The target is the RNA polymerase sigma factor 70 region 4 type 2 domain-containing protein.

Target sequence: MAFDEIRLTKGNVPRIPFSASTGARTTDFGDPGKLSDSLLWNEFKKGDELAFISIYNNYFRMLYDYGCKYASDKELVRDCLQDFFLYLRKNRLGFGDTNSIKFYLLKSFRRRVIEYLKKNRHQFNVKEPDEYALFGVESSIEAVYINKQVKAEQLEKLNKALMTLDRIEQDAIYYFYFKGLSYEQIAEIFNFSHVSSARRVMYRSLRQLRRFFN
Starting binder, the first template: SEDEEALEKADELLDKIIELLSTGGPISELSDVFEEIVEIAEKHPGLRIEFILRLLALFQQILSDFGDDPDKKELREEALELIAEAIEEIESI

Every structure and effect described here is the output of a structure prediction model, not a measurement, and real binding may differ.

### Glu50Trp

The first variant replaces Glu50, on the binder's helix 3, with tryptophan: Glu50Trp. It is expected to hurt binding badly, so the template stays as it was. In the template, Glu50 forms a salt bridge with target Arg210 and packs against target Leu206. With tryptophan there, the model no longer settles on a reliable placement for the binder, so there are no new contacts to read. The likely reason is charge: tryptophan is large and neutral, and cannot replace the acid that pairs with Arg210.

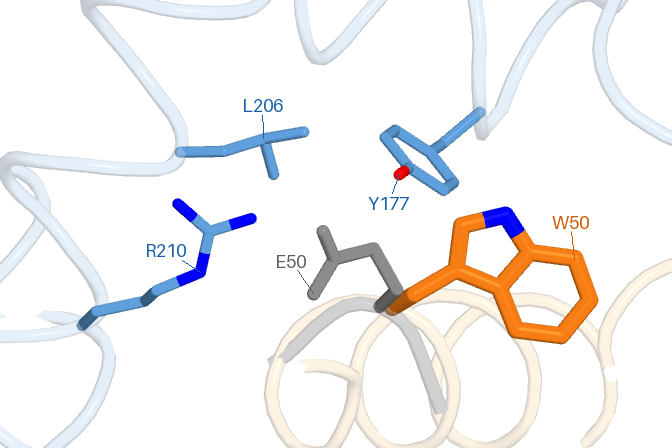
Close-up of Glu50Trp laid onto the earlier design's pose, with the old side chain in gray, the new one in orange and target residues Tyr177, Leu206 and Arg210 in blue. Only one of the repeated predictions is pictured each time, with dashes for its possible hydrogen bonds; the discussion ignores those that don't recur across predictions.

### Glu91Met

Glu91Met changes a residue on helix 4, the binder's last helix. This replacement is expected to help, and it is carried forward into the template. Glu91 rests against target Phe213 without any charged partner. Met91 keeps that contact and also packs on target Gln154. A flexible, nonpolar side chain probably suits the aromatic Phe213 better than an unpaired acid does. Elsewhere, the backbone of binder Ser64 gains a hydrogen bond to target Lys10, while binder Phe59 loses its packing on target Asn147.

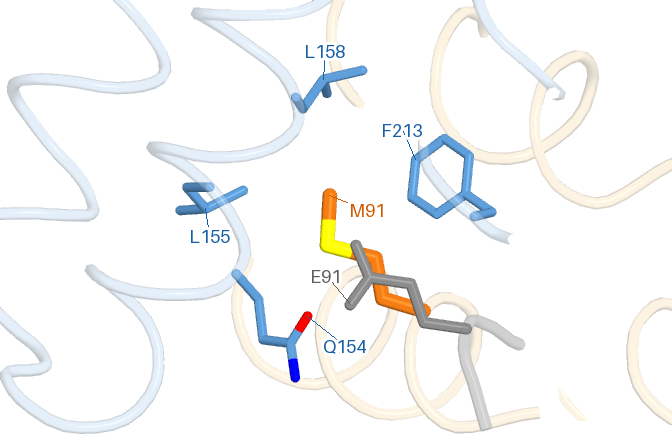
Close-up of Glu91Met with target residues Gln154, Leu155, Leu158 and Phe213.

### Asp11Ile + Ile49Trp + Ala57Thr

This variant makes one replacement on helix 1, Asp11Ile, and two on helix 3, Ile49Trp and Ala57Thr. Together they are expected to make little difference, and the template is kept.

Ile11 swaps a contact with target Phe18 for one with Ser19. Trp49 reaches further than isoleucine did: it still packs on target Leu209 and Phe213, adds Leu158, Ala161 and Arg210, and hydrogen-bonds to the backbone of Leu209. Thr57 keeps alanine's contacts with target Phe18 and Phe178 and adds a hydrogen bond to the backbone of Tyr177. Against these gains, binder Arg48 loses its hydrogen bond to the backbone of Phe213, Asp15 loses Pro17 and Gln60 loses Gly136. Gains and losses may roughly cancel, though the variant cannot show what each replacement does alone.

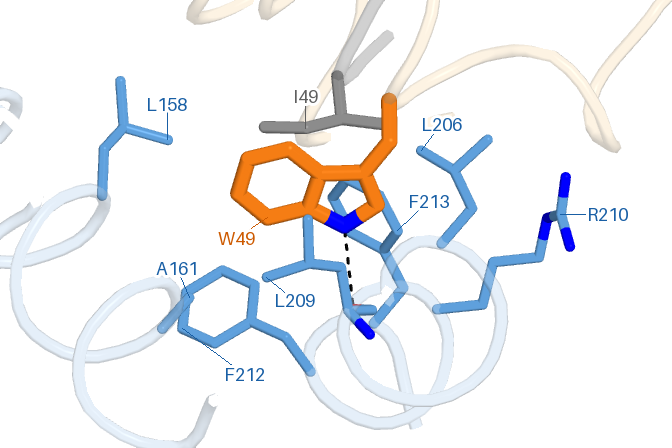
Close-up of Ile49Trp with target residues Leu158, Ala161, Leu206, Leu209, Arg210, Phe212 and Phe213.

### Phe66Leu

Phe66 sits in the loop after helix 3, and here it becomes leucine: Phe66Leu. The expected effect is close to nil, and the template does not change. Phe66 makes only a slight contact with target Lys10, and Leu66 makes no lasting contact at all. Binder Gln60 also loses its packing on target Gly136. With so little resting on the aromatic ring, its removal probably costs little.

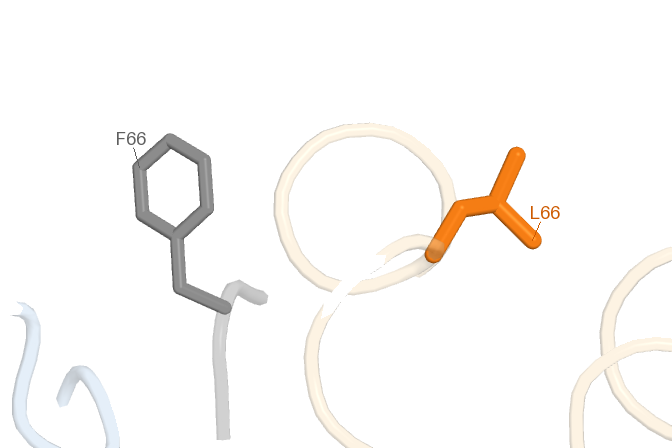
Close-up of Phe66Leu, the old binder laid onto the new pose, with no target residue close enough to be drawn.

### Leu56Tyr

Leu56Tyr is a replacement in the middle of helix 3. It is expected to help, and tyrosine joins the template. Leu56 packs on target Leu158 and Phe178. Tyr56 keeps both, extends to Leu155 and Leu162, and forms a hydrogen bond with Asn159. Tyrosine suits a site that is greasy but has a polar group within reach, because its ring can pack while its hydroxyl bonds; that is the probable source of the gain. Nearby, binder Leu53 picks up target Leu209, Phe59 picks up Leu155 and Glu81 picks up Val150.

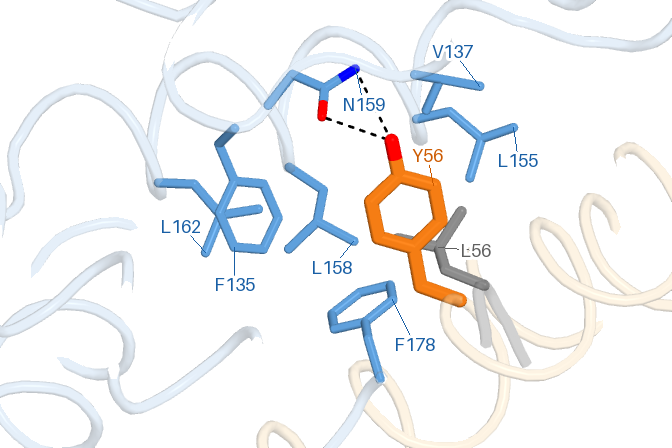
Close-up of Leu56Tyr with target residues Phe135, Val137, Leu155, Leu158, Asn159, Leu162 and Phe178.

### Ile52Leu

Still on helix 3, Ile52Leu exchanges one branched nonpolar side chain for another of the same size. No real change is expected, so isoleucine stays in the template. Both residues pack on target Leu158, although the binder's overall placement shifts somewhat. The near-identical size and greasiness of the two side chains plausibly account for the result.

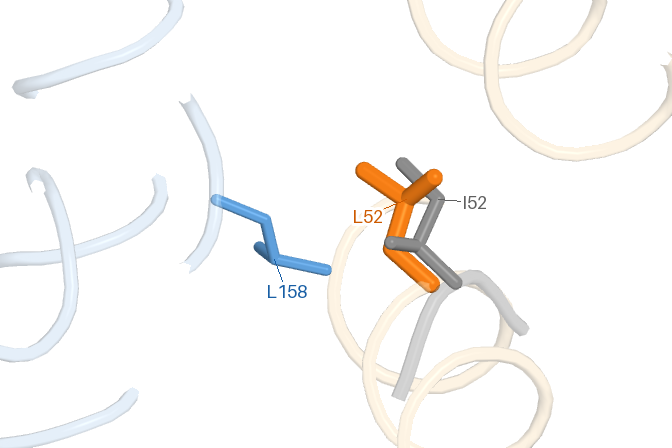
Close-up of Ile52Leu with target residue Leu158.

### Ile49Leu + Glu81Asp + Glu88Tyr

One helix 3 replacement, Ile49Leu, is combined with two on helix 4, Glu81Asp and Glu88Tyr. The variant is expected to hurt, and none of the three is kept.

The contacts at the edited positions do not explain this. Leu49 retains target Leu209, Arg210 and Phe213 and adds Leu206. Asp81 gives up Val150 but gains a salt bridge with Lys151. Tyr88 holds on to Gln154 and adds Val150. However, the binder moves, and binder Ala57 and Leu58 both lose their packing on target Phe18, while Asp11 trades Ser19 for Arg25. Losing nonpolar contact with Phe18 may be part of the cost, but no single replacement can be blamed.

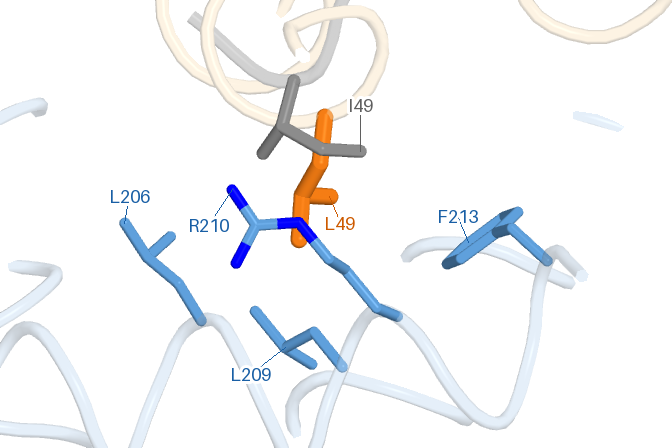
Close-up of Ile49Leu with target residues Leu206, Leu209, Arg210 and Phe213.

### Ser22Ala + Ile49Val + Leu63Ile

Ser22Ala lies on helix 1; Ile49Val and Leu63Ile are on helix 3. The combination is expected to leave binding about where it was, and the template carries on without it. Ser22 has no steady target contact, and Ala22 only grazes target Arg15. Val49 keeps isoleucine's packing on Leu209, Arg210 and Phe213. Ile63 gains a contact with target Ile146, where Leu63 had none. Binder Tyr56 also gains Phe135 and Leu80 gains Ile146, while Glu81 loses Val150. These are mostly small, nonpolar adjustments, which fits the small effect.

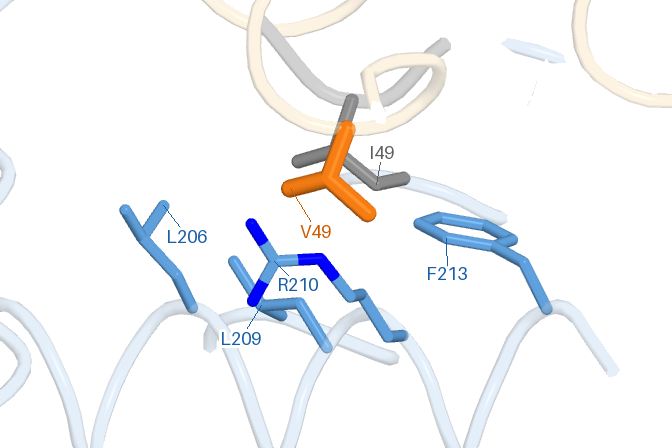
Close-up of Ile49Val with target residues Leu206, Leu209, Arg210 and Phe213.

### Ala10Leu + Gln60Thr + Leu63Ile

Here Ala10Leu on helix 1 accompanies Gln60Thr and Leu63Ile on helix 3. The variant is expected to help, and all three replacements enter the template.

Residue 10 touches nothing on the target before or after. Thr60 keeps glutamine's packing on target Phe178 and adds Val137. Ile63 packs on Ala143 and Ile146, where Leu63 had no steady contact. The binder also shifts: Tyr56 gains packing on Phe135 and a hydrogen bond to its backbone, and Asp15 forms a salt bridge with target Arg25 but loses Pro17. Asp11 loses Phe18 and Ser19. Better nonpolar contact along helix 3 is a reasonable explanation, but the credit cannot be divided among the three. Leu63Ile also appeared in the previous variant, which brought no clear gain.

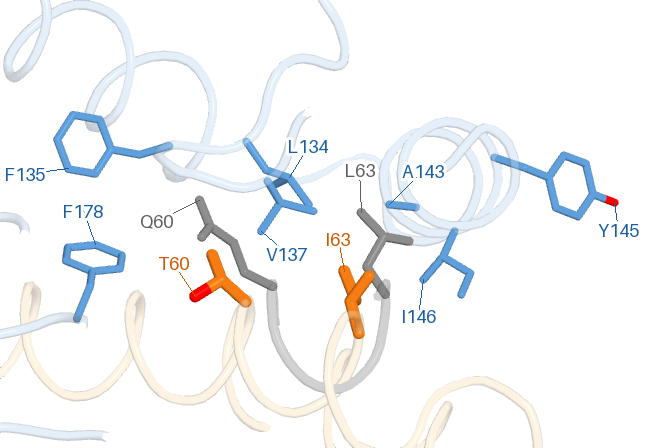
Close-up of Gln60Thr and Leu63Ile with target residues Leu134, Phe135, Val137, Ala143, Tyr145, Ile146 and Phe178.

### Ala84Leu

Ala84Leu enlarges a small residue on helix 4. Little change is expected, and alanine remains. Ala84 only brushes target Val150 and Ala152, whereas Leu84 packs on Ala152 and Leu155, and its backbone hydrogen-bonds to Gln154. Binder Tyr56 also packs on Asn159. In exchange, the shifted binder loses the salt bridge between Asp15 and target Arg25, along with Ile18's packing on Phe18. Those losses on helix 1 may offset the extra nonpolar contact on helix 4.

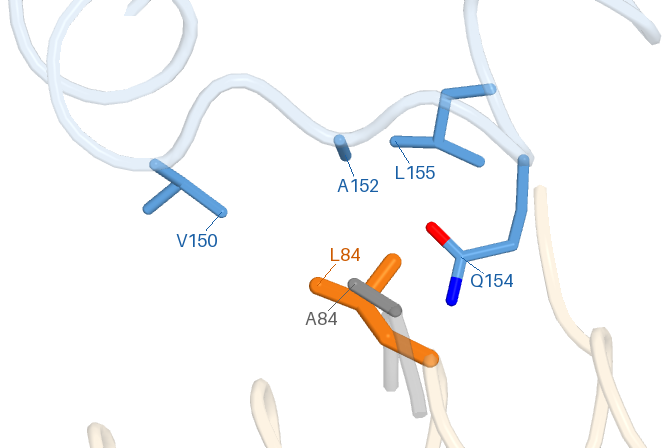
Close-up of Ala84Leu with target residues Val150, Ala152, Gln154 and Leu155.

### Ile52Leu + Ala84Leu + Glu88Lys

Two replacements seen before, Ile52Leu and Ala84Leu, now come with a charge reversal on helix 4, Glu88Lys. Binding is again expected to stay much the same, and the template is unaltered. Leu52 keeps target Leu158. Leu84 packs on Leu155, with its backbone bonded to Gln154. Lys88 packs on Gln154 just as Glu88 did. Binder Ile87 and Met91 both add Leu158, and Tyr56 adds Asn159. Since Glu88 has no charged partner in this template, reversing its charge probably breaks nothing important.

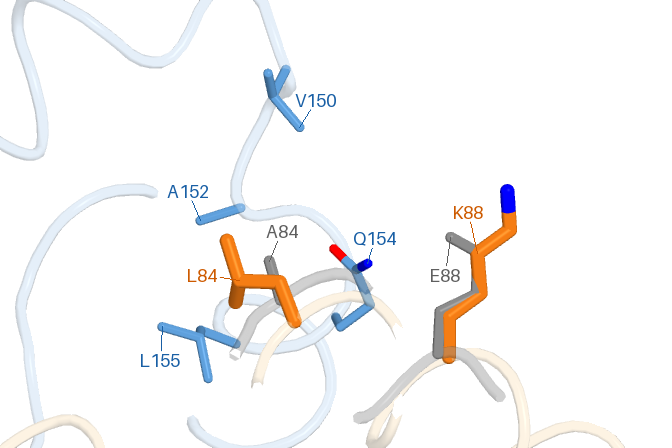
Close-up of Ala84Leu and Glu88Lys with target residues Val150, Ala152, Gln154 and Leu155.

### Asp68Lys

Asp68Lys reverses a charge in the loop after helix 3. The expected effect is negligible, and aspartate is retained. Asp68 packs on target Asn12; Lys68 finds no steady partner. Binder Asp15 also loses its salt bridge with Arg25, and Arg48 its hydrogen bond to Asn214, while Ile63 gains Leu134 and Met91 gains Leu158. The new nonpolar contacts may compensate for the lost polar ones.

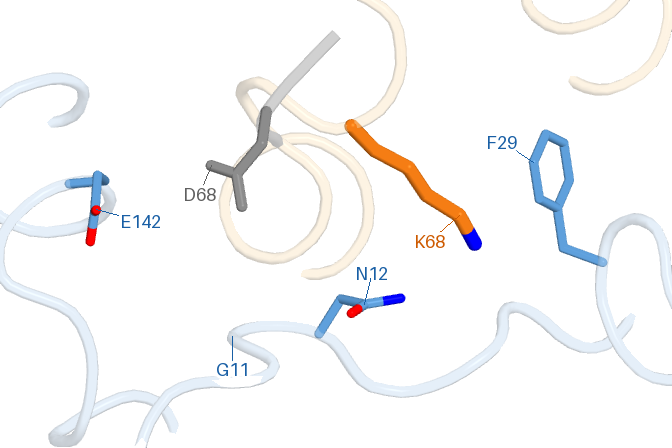
Close-up of Asp68Lys with target residues Gly11, Asn12, Phe29 and Glu142.

### Phe66Ile

The loop residue Phe66 is revisited, this time as isoleucine: Phe66Ile. The variant is expected to perform about as well as the template, which keeps phenylalanine. Phe66 has no steady contact now, while Ile66 packs on target Glu142 and Ile146. Binder Ile63 adds Leu134 and Asn147, and Lys73 forms a salt bridge with Glu142. All the listed changes are gains, so the contacts do not explain why no benefit is expected.

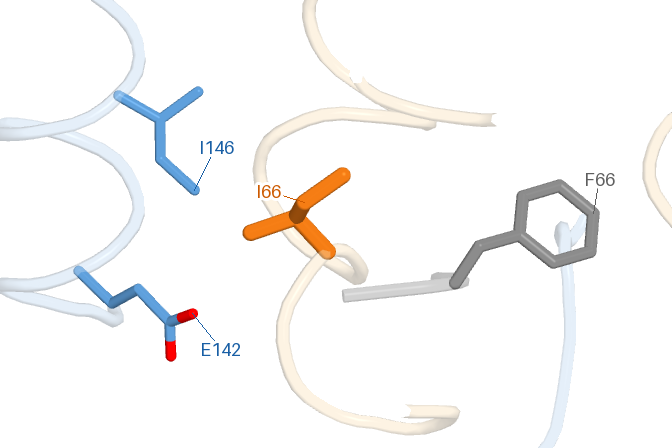
Close-up of Phe66Ile, the old binder laid onto the new pose, with target residues Glu142 and Ile146.

### Ile87Leu

Ile87Leu is a conservative replacement on helix 4. It is expected to change next to nothing, and isoleucine stays. Ile87 lightly touches target Gln154 and Leu155, and Leu87 packs on the same two more firmly. The side chains are alike in size and polarity, so a small effect is unsurprising.

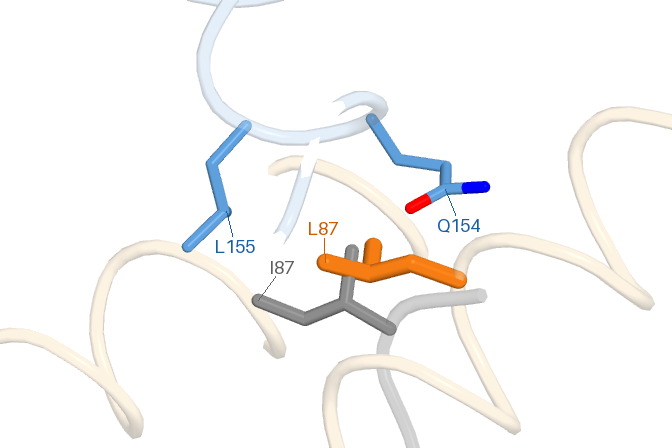
Close-up of Ile87Leu with target residues Gln154 and Leu155.

### Ile52Leu + Ala84Leu + Ile87Met

Ile52Leu on helix 3 and Ala84Leu on helix 4 return, joined by Ile87Met on helix 4. The result is expected to be on a par with the template, which is kept. Leu52 now only grazes target Leu158 and Phe213. Leu84 packs on Val150 and Leu155, its backbone bonded to Gln154, and Met87 packs on Gln154 and Leu155. Binder Tyr56 adds Asn159, but Asp15 loses Arg25 and Ile18 loses Phe18. As with Ala84Leu alone, firmer packing by helix 4 may be paid for on helix 1.

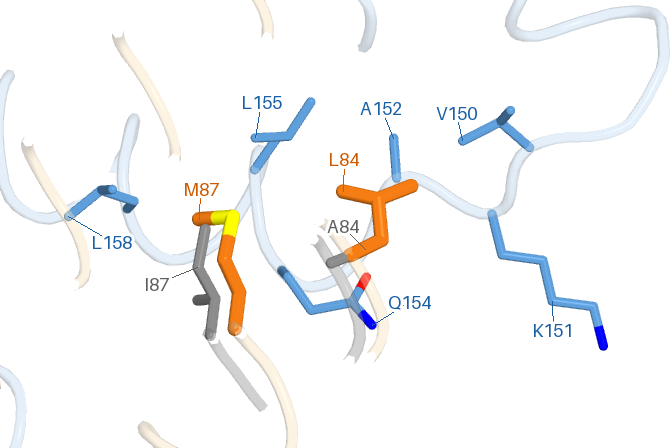
Close-up of Ala84Leu and Ile87Met with target residues Val150, Lys151, Ala152, Gln154, Leu155 and Leu158.

### Tyr56Val

Tyr56Val returns to the middle of helix 3 and replaces the tyrosine with a small nonpolar residue. It is expected to hurt binding severely, so tyrosine stays. Val56 still packs on target Phe135 and Phe178, but it loses Leu155, Leu158 and Leu162, as well as the hydrogen bonds to Asn159 and to the backbone of Phe135. The binder shifts, and its Phe59 loses Leu134 and Leu155 while Leu53 loses Leu209. Valine is too small to cover the same surface and has no polar group to form those bonds, which probably explains much of the damage.

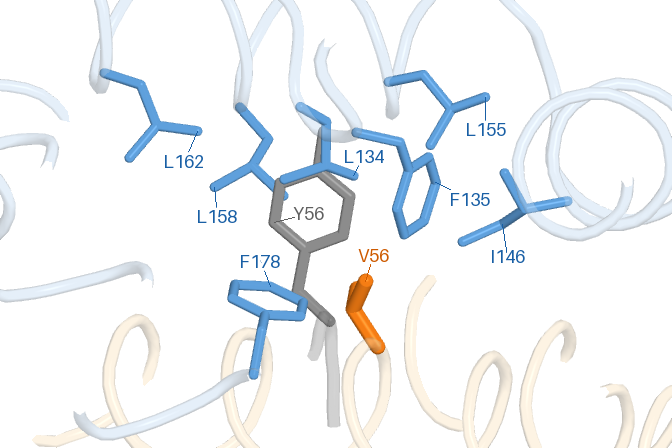
Close-up of Tyr56Val with target residues Leu134, Phe135, Ile146, Leu155, Leu158, Leu162 and Phe178.

### Gly67Asp

Gly67Asp places an acid in the loop after helix 3. Hardly any effect is expected, and glycine is kept. Gly67 just touches target Glu142, and Asp67 has no steady contact, perhaps because two acids repel. Binder Ile63 gains Leu134, while Asp15 loses its salt bridge with Arg25.

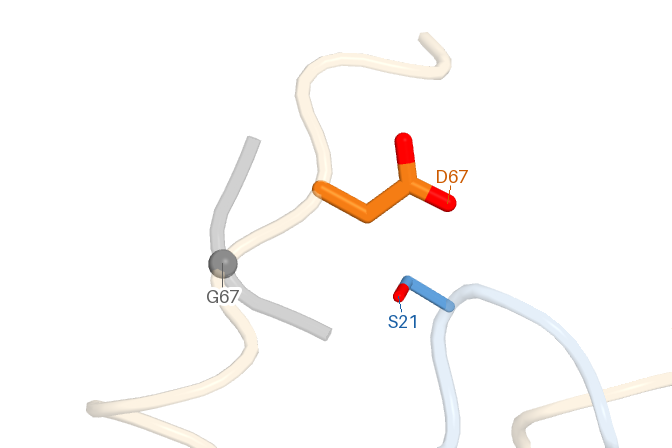
Close-up of Gly67Asp, the old binder laid onto the new pose, with target residue Ser21.

### The final design

The best design is the template that came out of the Ala10Leu + Gln60Thr + Leu63Ile variant, which also carries Glu91Met and Leu56Tyr. It is predicted to bind far better than the starting binder.

Final binder: SEDEEALEKLDELLDKIIELLSTGGPISELSDVFEEIVEIAEKHPGLRIEFILRLYALFTQIISDFGDDPDKKELREEALELIAEAIEEIMSI

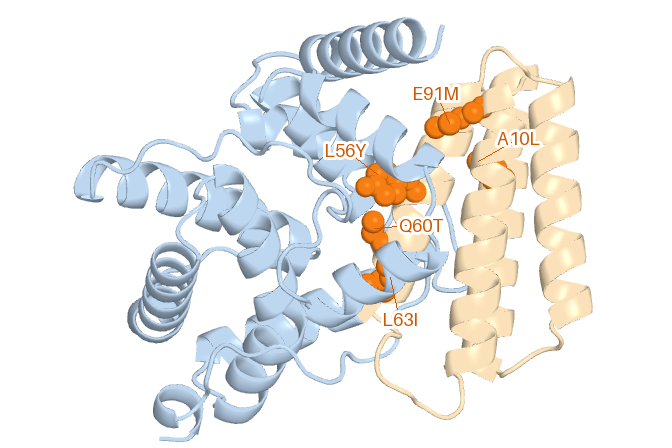
The whole final complex, with the target in pale blue, the binder in pale orange and the side chains that differ from the start as orange spheres.

### What this target wants from a binder

The predictions favor a binder whose helix 3 carries most of the interface. Position 50 calls for an acid to pair with target Arg210; the one replacement tried there, a bulky neutral tryptophan, is expected to be very costly. Position 56 calls for tyrosine, which combines packing on target leucines and phenylalanines with hydrogen bonding. Both leucine and valine are predicted to be poorer there.

On helix 4, position 91 favors nonpolar methionine over glutamate beside target Phe213. Threonine at 60 and isoleucine at 63 look promising against Val137, Phe178, Ala143 and Ile146, but they were only favored together, alongside Ala10Leu.

Other positions are more forgiving. Position 49 needs a nonpolar side chain against Leu209 and Phe213, yet its exact shape seems less important. Isoleucine and leucine look interchangeable at 52, and enlarging 84 or changing 87 brings no predicted gain. Loop positions 66 to 68 also respond little.

The things to avoid are removing the acid at 50, shrinking the side chain at 56, and judging a replacement by its new contacts alone. Several variants gain packing in one place while losing the Asp15 salt bridge with Arg25 or contacts with Phe18 in another, and they are not expected to come out ahead.